Scientist: How does a binder grip a surface where a few hydrophobic side chains lie among many negatively charged ones? That is the problem at this site on an ASCH domain-containing protein from the TACK group of archaea.

The target sequence is: MKVLKFKGKYKSWIISGRKRSTIRMETSLNPGDLVYLEAGEERIGEAIIREVRELSLGEIDDDLAREDGFQSVDDLIDELISIYGDEIFNRRLKLIRFDLIGRD

The starting nanobody is: QLQLVESGGGLVQAGGSLRLSCTASGRAYIMGWFRQGPGKEREFVALILGRGGSTYYADSVKGRFTISRDNAKNTLYLQMNSLKSEDTAVYYCAAVPAKDGPEPGKEYWGKGTRVTVSS

Folding the sequences together gives this model.
């Protein structure tokens, strides 16, 4: 089972359903994949991948940012830069949507 | 539908300064500058968001370039200081319309303005 890893601060966001997606530079995940979620070094549980698609930064709006767990596009972009640097502006990203289906 | 017109490009000596402008035909949520040097792919330079005014810069220009916008005039600026020969490029304005505008999420591009930095 593939493991999808997050920063520890996102554990509560994922458990509460506040965070239902993640944005990555690359992924090997496909819709229908069963994955195990971890935040920091803490186990969360199992999730099903609902969607994987390419995403340009121009497609990010407040609704997408909130689905990702952020209050605004600004907050999401700040986080992406902190993780990936400015290269996020030179290429398309991957939007991965998931549903948490089981907890540890 | 959103039109962008750049200006302010030209020839400048290394170490010099230029200020680019880009006027949009309507309100934009996200505005930014990209550039394409000779024989290179188009690359990110700087971005500014309408909400909060957060700014982001490519590492290669941090500390030398300053992006700003005047929302009342729908105008984007790029102040370029301490120019180097590697800054030679065509500079493009890019924008995403405001969410209450047409075609949310679509990116619009200007025709570009040429900047040449000579030694």
């Amino acid at each position: 089972m593939k493991v999808l890893k997050f920063k520890g601060k996102y554990k509560s966001w994922i458990i509460s359903g506040r965070k239902r997606s993640t944005i990555r530079m690359e992924t090997s995940l496909n819709p229908g994949d069963l994955v195990y979620l971890e935040a920091g070094e803490e186990r969360i549980g199992e999730a099903i991948i609902r969607e994987v698609r390419e995403l340009s930064l121009g497609e990010i709006d407040d609704d997408l940012a909130r689905e990702d767990g952020f209050q605004s596009v600004d907050d999401l972009i700040d986080e992406l830069i902190s993780i990936y640097g400015d290269e996020i502006f030179n290429r398309r990203l991957k939007l991965i949507r998931f549903d948490l289906i089981g907890r540890d | 539908q959103l039109q962008l017109v750049e200006s302010g490009g030209g020839l400048v000596q290394a170490g010099g300064s230029l200020r680019l402008s880009c006027t949009a035909s309507g309100r934009a949520y996200i505005m930014g500058w990209f550039r394409q040097g000779p024989g290179k792919e188009r690359e990110f330079v700087a971005l500014i968001l309408g909400r909060g005014g957060s700014t982001y810069y490519a590492d290669s220009v941090k500390g030398r370039f300053t992006i700003s916008r005047d929302n009342a005039k729908n105008t984007l600026y790029l102040q370029m200081n301490s120019l180097k020969s590697e800054d030679t490029a065509v500079y493009y304005c890019a924008a995403v319309p405001a969410k209450d505008g047409p075609e949310p999420g679509k990116e619009y591009w200007g025709k570009g303005t040429r900047v040449t930095v000579s030694s």

Colleague: Every structure and outcome here is computed, and none is confirmed by experiment. Numbering is sequential along each chain, with no antibody scheme. At the start, the binder's Leu49 and Tyr56 lie against the target helix bearing Asp74 and Ile77, its framework residues Phe44 and Leu47 meet target Phe89, and its CDR3 loop reaches target Gly58 and Asp61.

Scientist: What does the mutation I30Q do, in CDR1?

Colleague: Computed binding goes up, and this candidate becomes the best design so far. Ile30 only grazes target Leu57, whereas Gln30 rests on target Gly58 and hydrogen-bonds to the Ile60 backbone. Binder Glu107 also gains a hydrogen bond to target Ser56. These polar contacts may outweigh some lost framework packing.

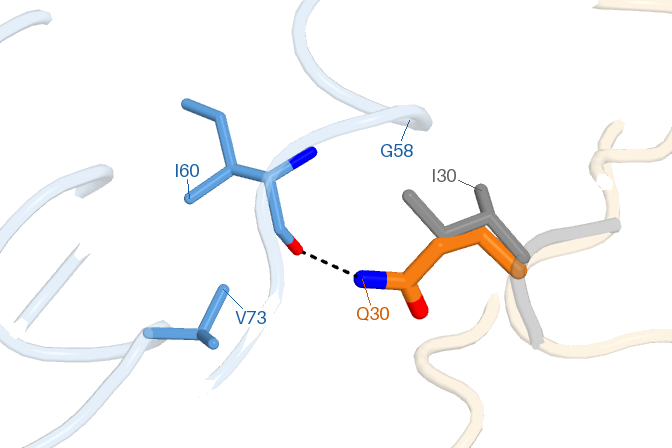
Mutation I30Q, with the old side chain in gray laid onto the new pose, the new one in orange, and target Gly58, Ile60 and Val73 in blue. The close-ups each come from a single predicted structure, whose polar contacts are dashed; the text follows the consensus of the predictions, so the two can differ.

Scientist: And S54Y, in CDR2?

Colleague: It sends computed binding far down, so Ser54 stays. The serine hydrogen-bonds to target Asp74, and with tyrosine the binder cannot be placed reliably. The ring may be too large for a spot that suits a short hydroxyl group.

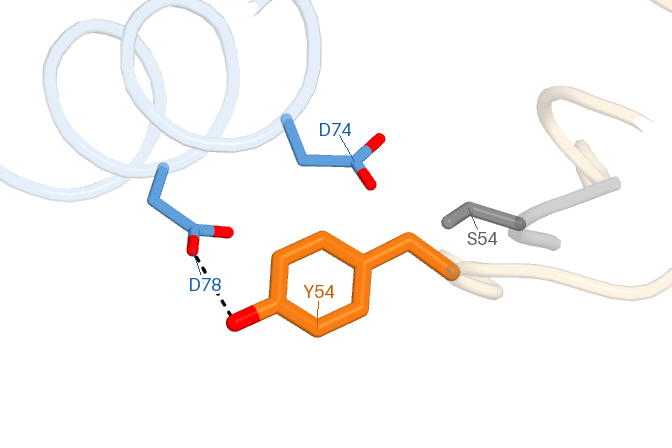
Mutation S54Y with target Asp74 and Asp78.

Scientist: What about R51V in CDR2 together with E107T in CDR3?

Colleague: Computed binding goes down sharply, and neither is kept. Arg51 forms a salt bridge with target Asp62, while Glu107 forms one with target Arg92 and hydrogen-bonds to target Ser56. Two short, neutral replacements cannot make those charge pairs, which may be why no dependable pose emerges. Their separate effects are unknown.

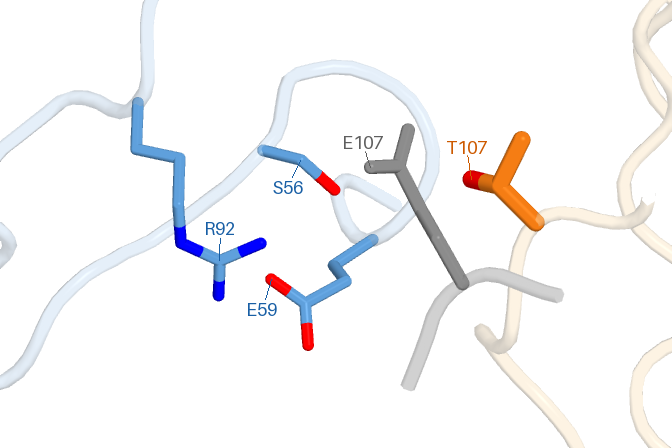
Mutation E107T with target Ser56, Glu59 and Arg92.

Scientist: Suppose Y29K in CDR1 is paired with K106P in CDR3.

Colleague: Down goes computed binding, and the pair is dropped. Tyr29 lies against target Asp61, which Lys29 hardly reaches. Lys106 brushes target Glu59, and Pro106 has no lasting contact. Binder Gln30 and Val96 also lose some packing, perhaps because the loops settle differently.

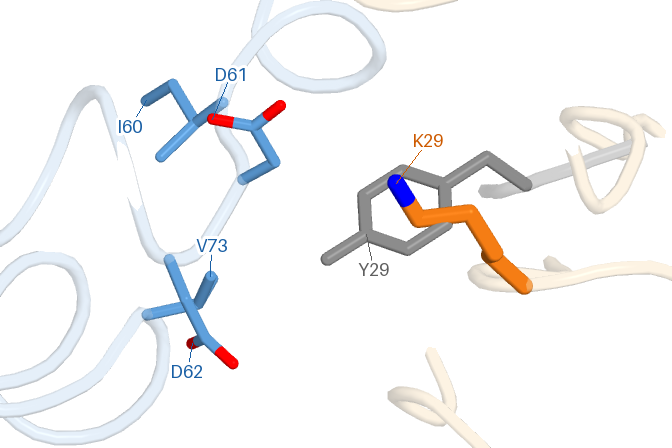
Mutation Y29K with target Ile60, Asp61, Asp62 and Val73.

Scientist: How does Q30L compare?

Colleague: Computed binding holds about level, so Gln30 remains. Leucine gives up the hydrogen bond to the target's Ile60 backbone but leans on target Leu57, and binder Leu47 returns to target Phe89. Hydrophobic contact seems to make up for the polar contact lost.

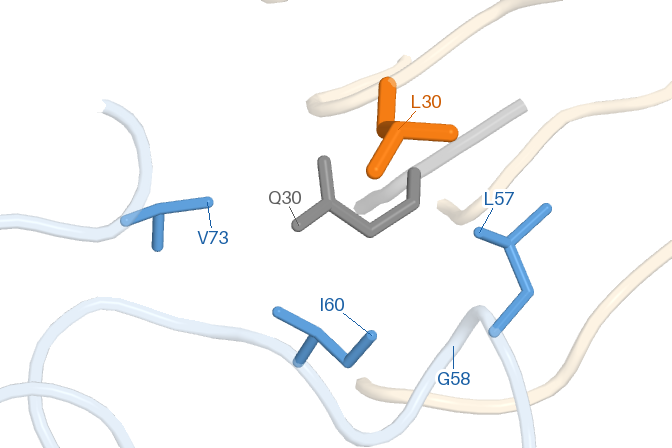
Mutation Q30L with target Leu57, Gly58, Ile60 and Val73.

Scientist: What happens with Y29K alone?

Colleague: There is little change in computed binding, and Tyr29 is retained. Lys29 finds no stable partner, so the tyrosine's contact with target Asp61 looks dispensable. The earlier decline therefore points to K106P, alone or in combination, possibly because proline restricts CDR3. Binder Gln30 and Val96 lose the same packing here, so those losses don't explain it.

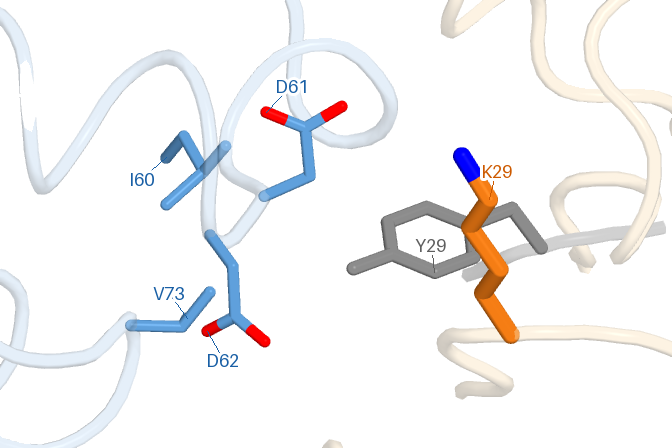
Mutation Y29K with target Ile60, Asp61, Asp62 and Val73.

Scientist: And a candidate with S54R and E107H?

Colleague: Computed binding goes a long way down, and both are discarded. No trustworthy pose remains to inspect. The mutations replace the binder's partners for target Asp74 and Arg92, and histidine lacks the negative charge that suits the latter. Arginine might be too bulky at position 54, but either mutation could be responsible.

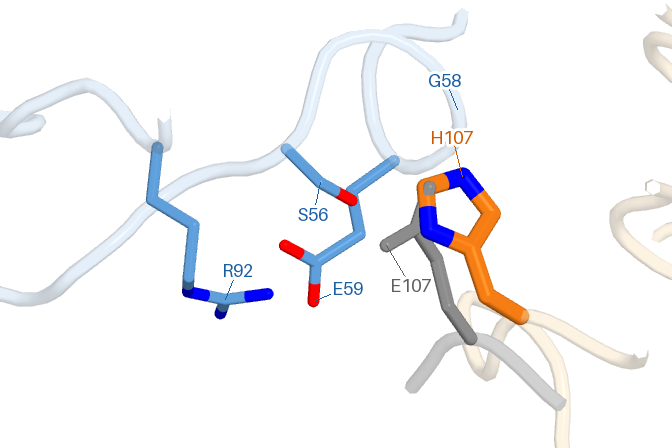
Mutation E107H with target Ser56, Gly58, Glu59 and Arg92.

Scientist: What does Q30M give?

Colleague: With methionine, computed binding goes up, making this the best design so far. Met30 trades glutamine's contacts with target Gly58 and Ile60 for packing against target Leu57, and binder Phe44 and Leu47 regain target Asp86 and Phe89, respectively. Leucine makes similar contacts without the gain, so methionine's flexible, unbranched chain may simply fit better.

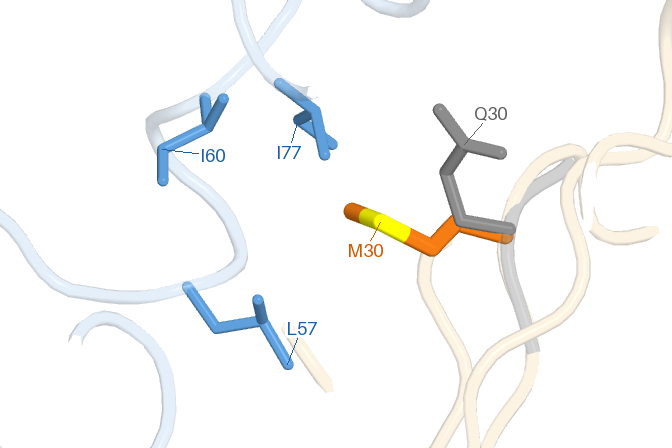
Mutation Q30M, with the old binder laid onto the new pose, beside target Leu57, Ile60 and Ile77.

Scientist: With Met30 in place, what about K99E in CDR3?

Colleague: That takes computed binding down, so Lys99 stays. Its salt bridge to target Asp61 disappears, and Glu99 sits close to target Asp62. Exchanging attraction for repulsion beside a run of aspartates is the likely cost.

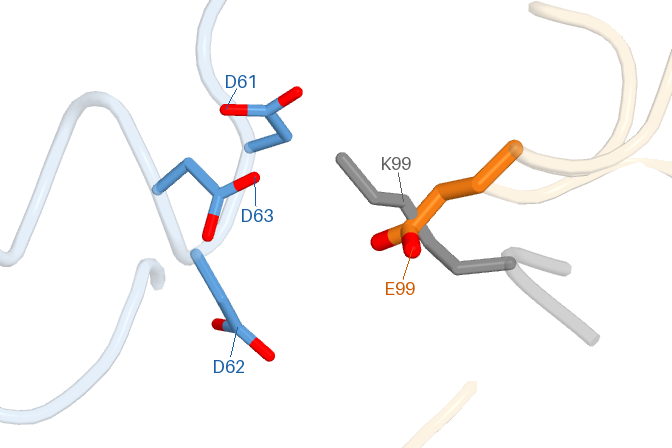
Mutation K99E with target Asp61, Asp62 and Asp63.

Scientist: And G105Q, further along that loop?

Colleague: Computed binding is essentially unchanged, and the mutation is not carried forward. Gly105 only skims target Ser56, Gly58 and Glu59, and Gln105 makes just a glancing contact with target Asp61. The added amide appears to find little to do.

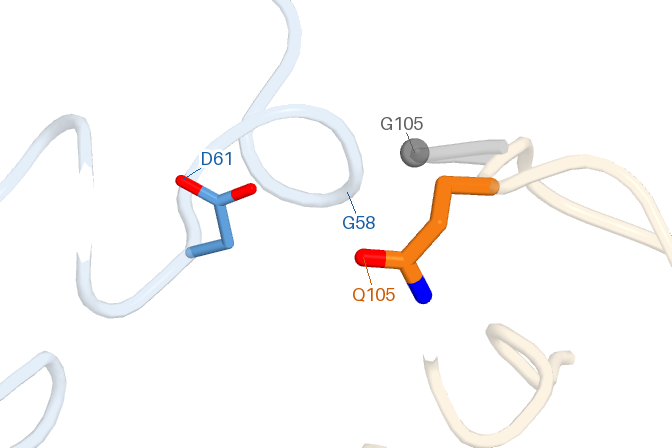
Mutation G105Q with target Gly58 and Asp61.

Scientist: How about G105V?

Colleague: It leaves computed binding about where it is, so glycine remains. Valine skims the same target residues as glycine, while binder Val96 picks up target Leu57. Since polar and hydrophobic replacements are both tolerated, position 105 probably lies at the fringe of the interface.

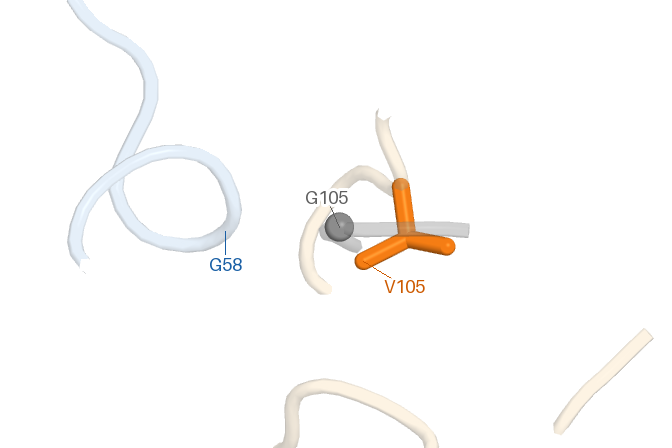
Mutation G105V with target Gly58.

Scientist: What comes of M30Y together with V96T in CDR3?

Colleague: Computed binding goes down, and Met30 and Val96 stay. Tyr30 keeps the contact with target Leu57, adds Gly58 and Val73, and hydrogen-bonds to the target backbone at Leu57 and Ile60. Thr96 sits on target Gly58 as valine does. However, binder Glu107 loses its packing on target Leu57 and its hydrogen bond to the Gly58 backbone. The large ring or the more polar threonine may unsettle CDR3 despite the added contacts.

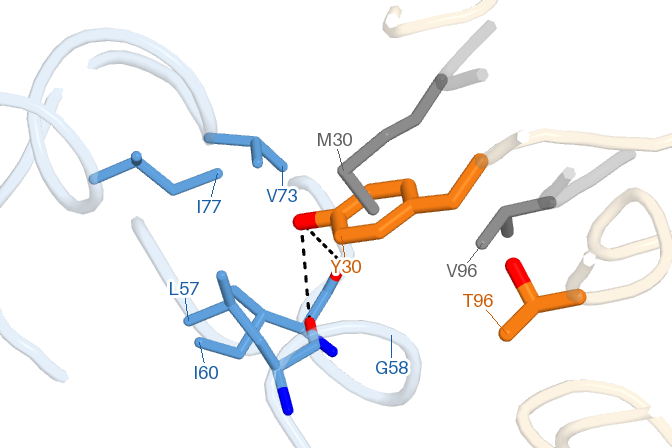
Mutations M30Y and V96T with target Leu57, Gly58, Ile60, Val73 and Ile77.

Scientist: And V96I by itself?

Colleague: For this candidate computed binding goes down, so valine is kept. Ile96 touches target Leu57 as well as Gly58, but binder Glu107 loses its own contact with Leu57. Space over the target glycine may be tight enough that an extra carbon displaces a neighbor.

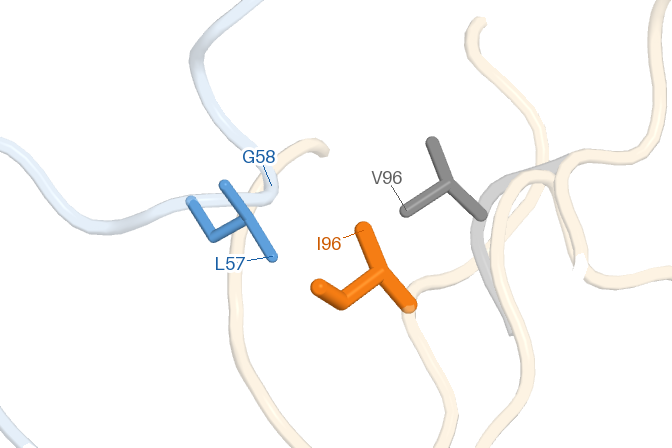
Mutation V96I with target Leu57 and Gly58.

Scientist: What if the framework mutation L47F comes with V96S?

Colleague: Computed binding goes down steeply, and neither is adopted. Phe47 still meets target Phe89, and Ser96 still meets target Gly58. Elsewhere, hydrogen bonds vanish between binder Asp59 and target Asp86, and between binder Glu107 and target Gly58. A bulkier ring could push the framework away, or serine could pack poorly, but this pair cannot separate the two.

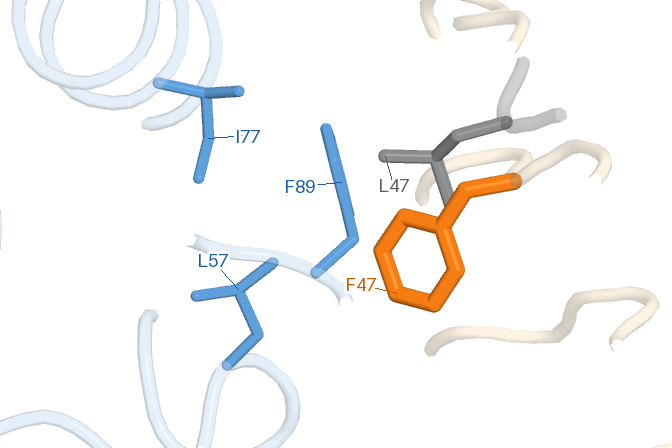
Mutation L47F with target Leu57, Ile77 and Phe89.

Scientist: How does K99R fare?

Colleague: Computed binding barely moves, and Lys99 is retained. Arginine keeps the salt bridge to target Asp61 and adds one to Asp63, while binder Glu107 slips off target Leu57. Taken with K99E, this suggests that positive charge matters here more than which side chain supplies it.

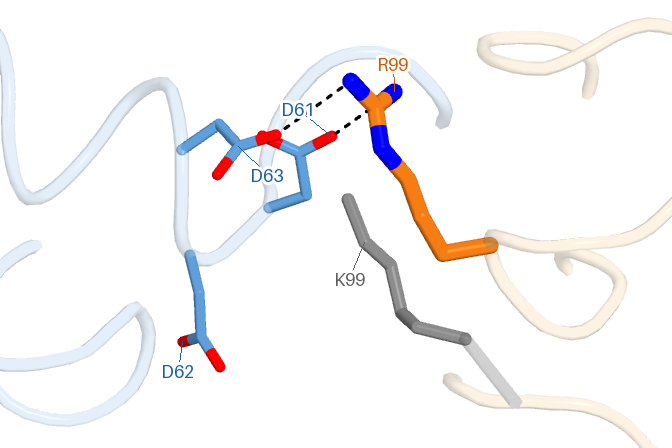
Mutation K99R with target Asp61, Asp62 and Asp63.

Scientist: What about M30S with Y56R, at the edge of CDR2?

Colleague: Computed binding goes up, and this candidate is now the best design so far. Tyr56 lies on target Ile77 and Ile81 and hydrogen-bonds to Asp78. Arg56 forms salt bridges with target Asp74 and Asp78 while resting against Ile77 and Phe89, so its charged tip and long stem seem suited to this mixed surface. Ser30 gives up methionine's contact with target Leu57 to touch Gly58 and hydrogen-bond to its backbone. The pose also shifts, loosening contact with target Asp86 and bringing binder Tyr29 and Val96 onto target Glu59. Neither mutation can be credited alone.

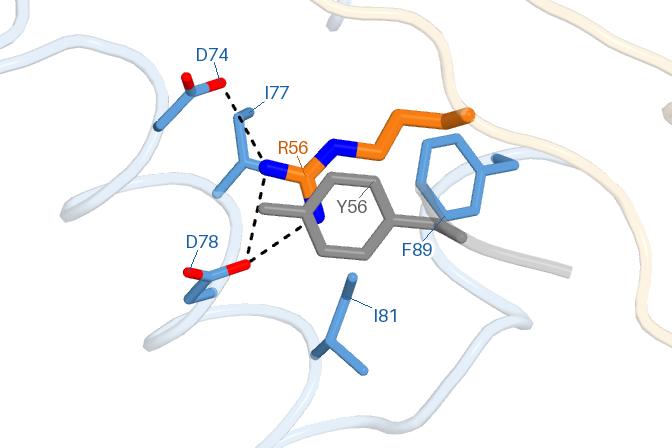
Mutation Y56R with target Asp74, Ile77, Asp78, Ile81 and Phe89.

Scientist: And S30Q on that background?

Colleague: It brings computed binding far down, so Ser30 stays. Gln30 still touches target Gly58, but its hydrogen bond goes to the Ile60 backbone. Binder Tyr29 loses its own bond to that backbone, and both it and Val96 leave target Glu59. Glutamine improves on isoleucine in the starting design, so its cost here probably reflects the shifted pose, where it may compete with Tyr29.

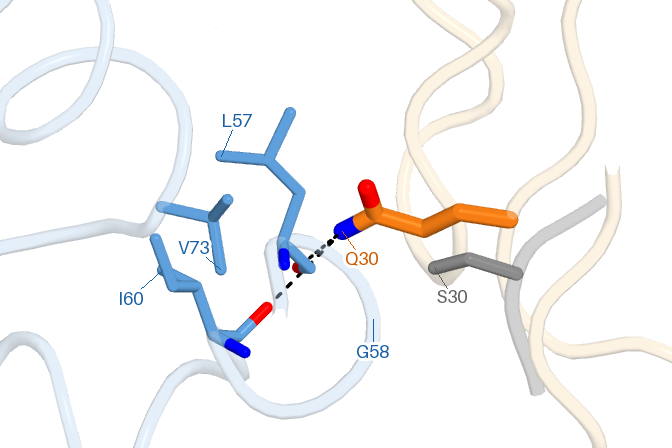
Mutation S30Q with target Leu57, Gly58, Ile60 and Val73.

Scientist: Which candidate ranks highest overall?

Colleague: The one with Ser30 and Arg56. It differs from the start by I30S and Y56R, and its computed binding is far higher, with a confidently predicted interface.

Its sequence is: QLQLVESGGGLVQAGGSLRLSCTASGRAYSMGWFRQGPGKEREFVALILGRGGSTRYADSVKGRFTISRDNAKNTLYLQMNSLKSEDTAVYYCAAVPAKDGPEPGKEYWGKGTRVTVSS

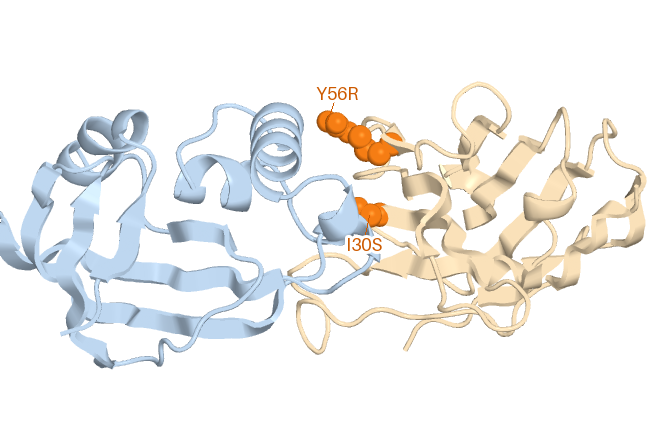
The final complex, with the target in pale blue, the binder in pale orange and the side chains that differ from the start as orange spheres.

Scientist: So what does this target want from a binder?

Colleague: The predictions favor complementary charges around closely fitted packing. On the binder, that means Arg56 for target Asp74 and Asp78, lysine or arginine at 99 for target Asp61 and Asp63, and Glu107 for target Arg92 and Ser56. They favor small hydroxyl side chains at 54, facing target Asp74, and, alongside Arg56, at 30, facing the target's Gly58 backbone. With Tyr56 instead, methionine ranks best of the residues tried at 30. Binder Phe44 and Leu47 cover target Phe89, and Val96 fits over target Gly58.

The predictions disfavor a negative charge at binder position 99, tyrosine at 54, isoleucine at 96, and glutamine at 30 alongside Arg56. Replacing Arg51, Glu107 or Leu47, making 96 polar, or putting proline at 106 also looks risky, though that evidence comes only from paired mutations. Positions 29 and 105 tolerate the changes tried in the earlier pose, but as position 30 shows, a preference can depend on the rest of the interface.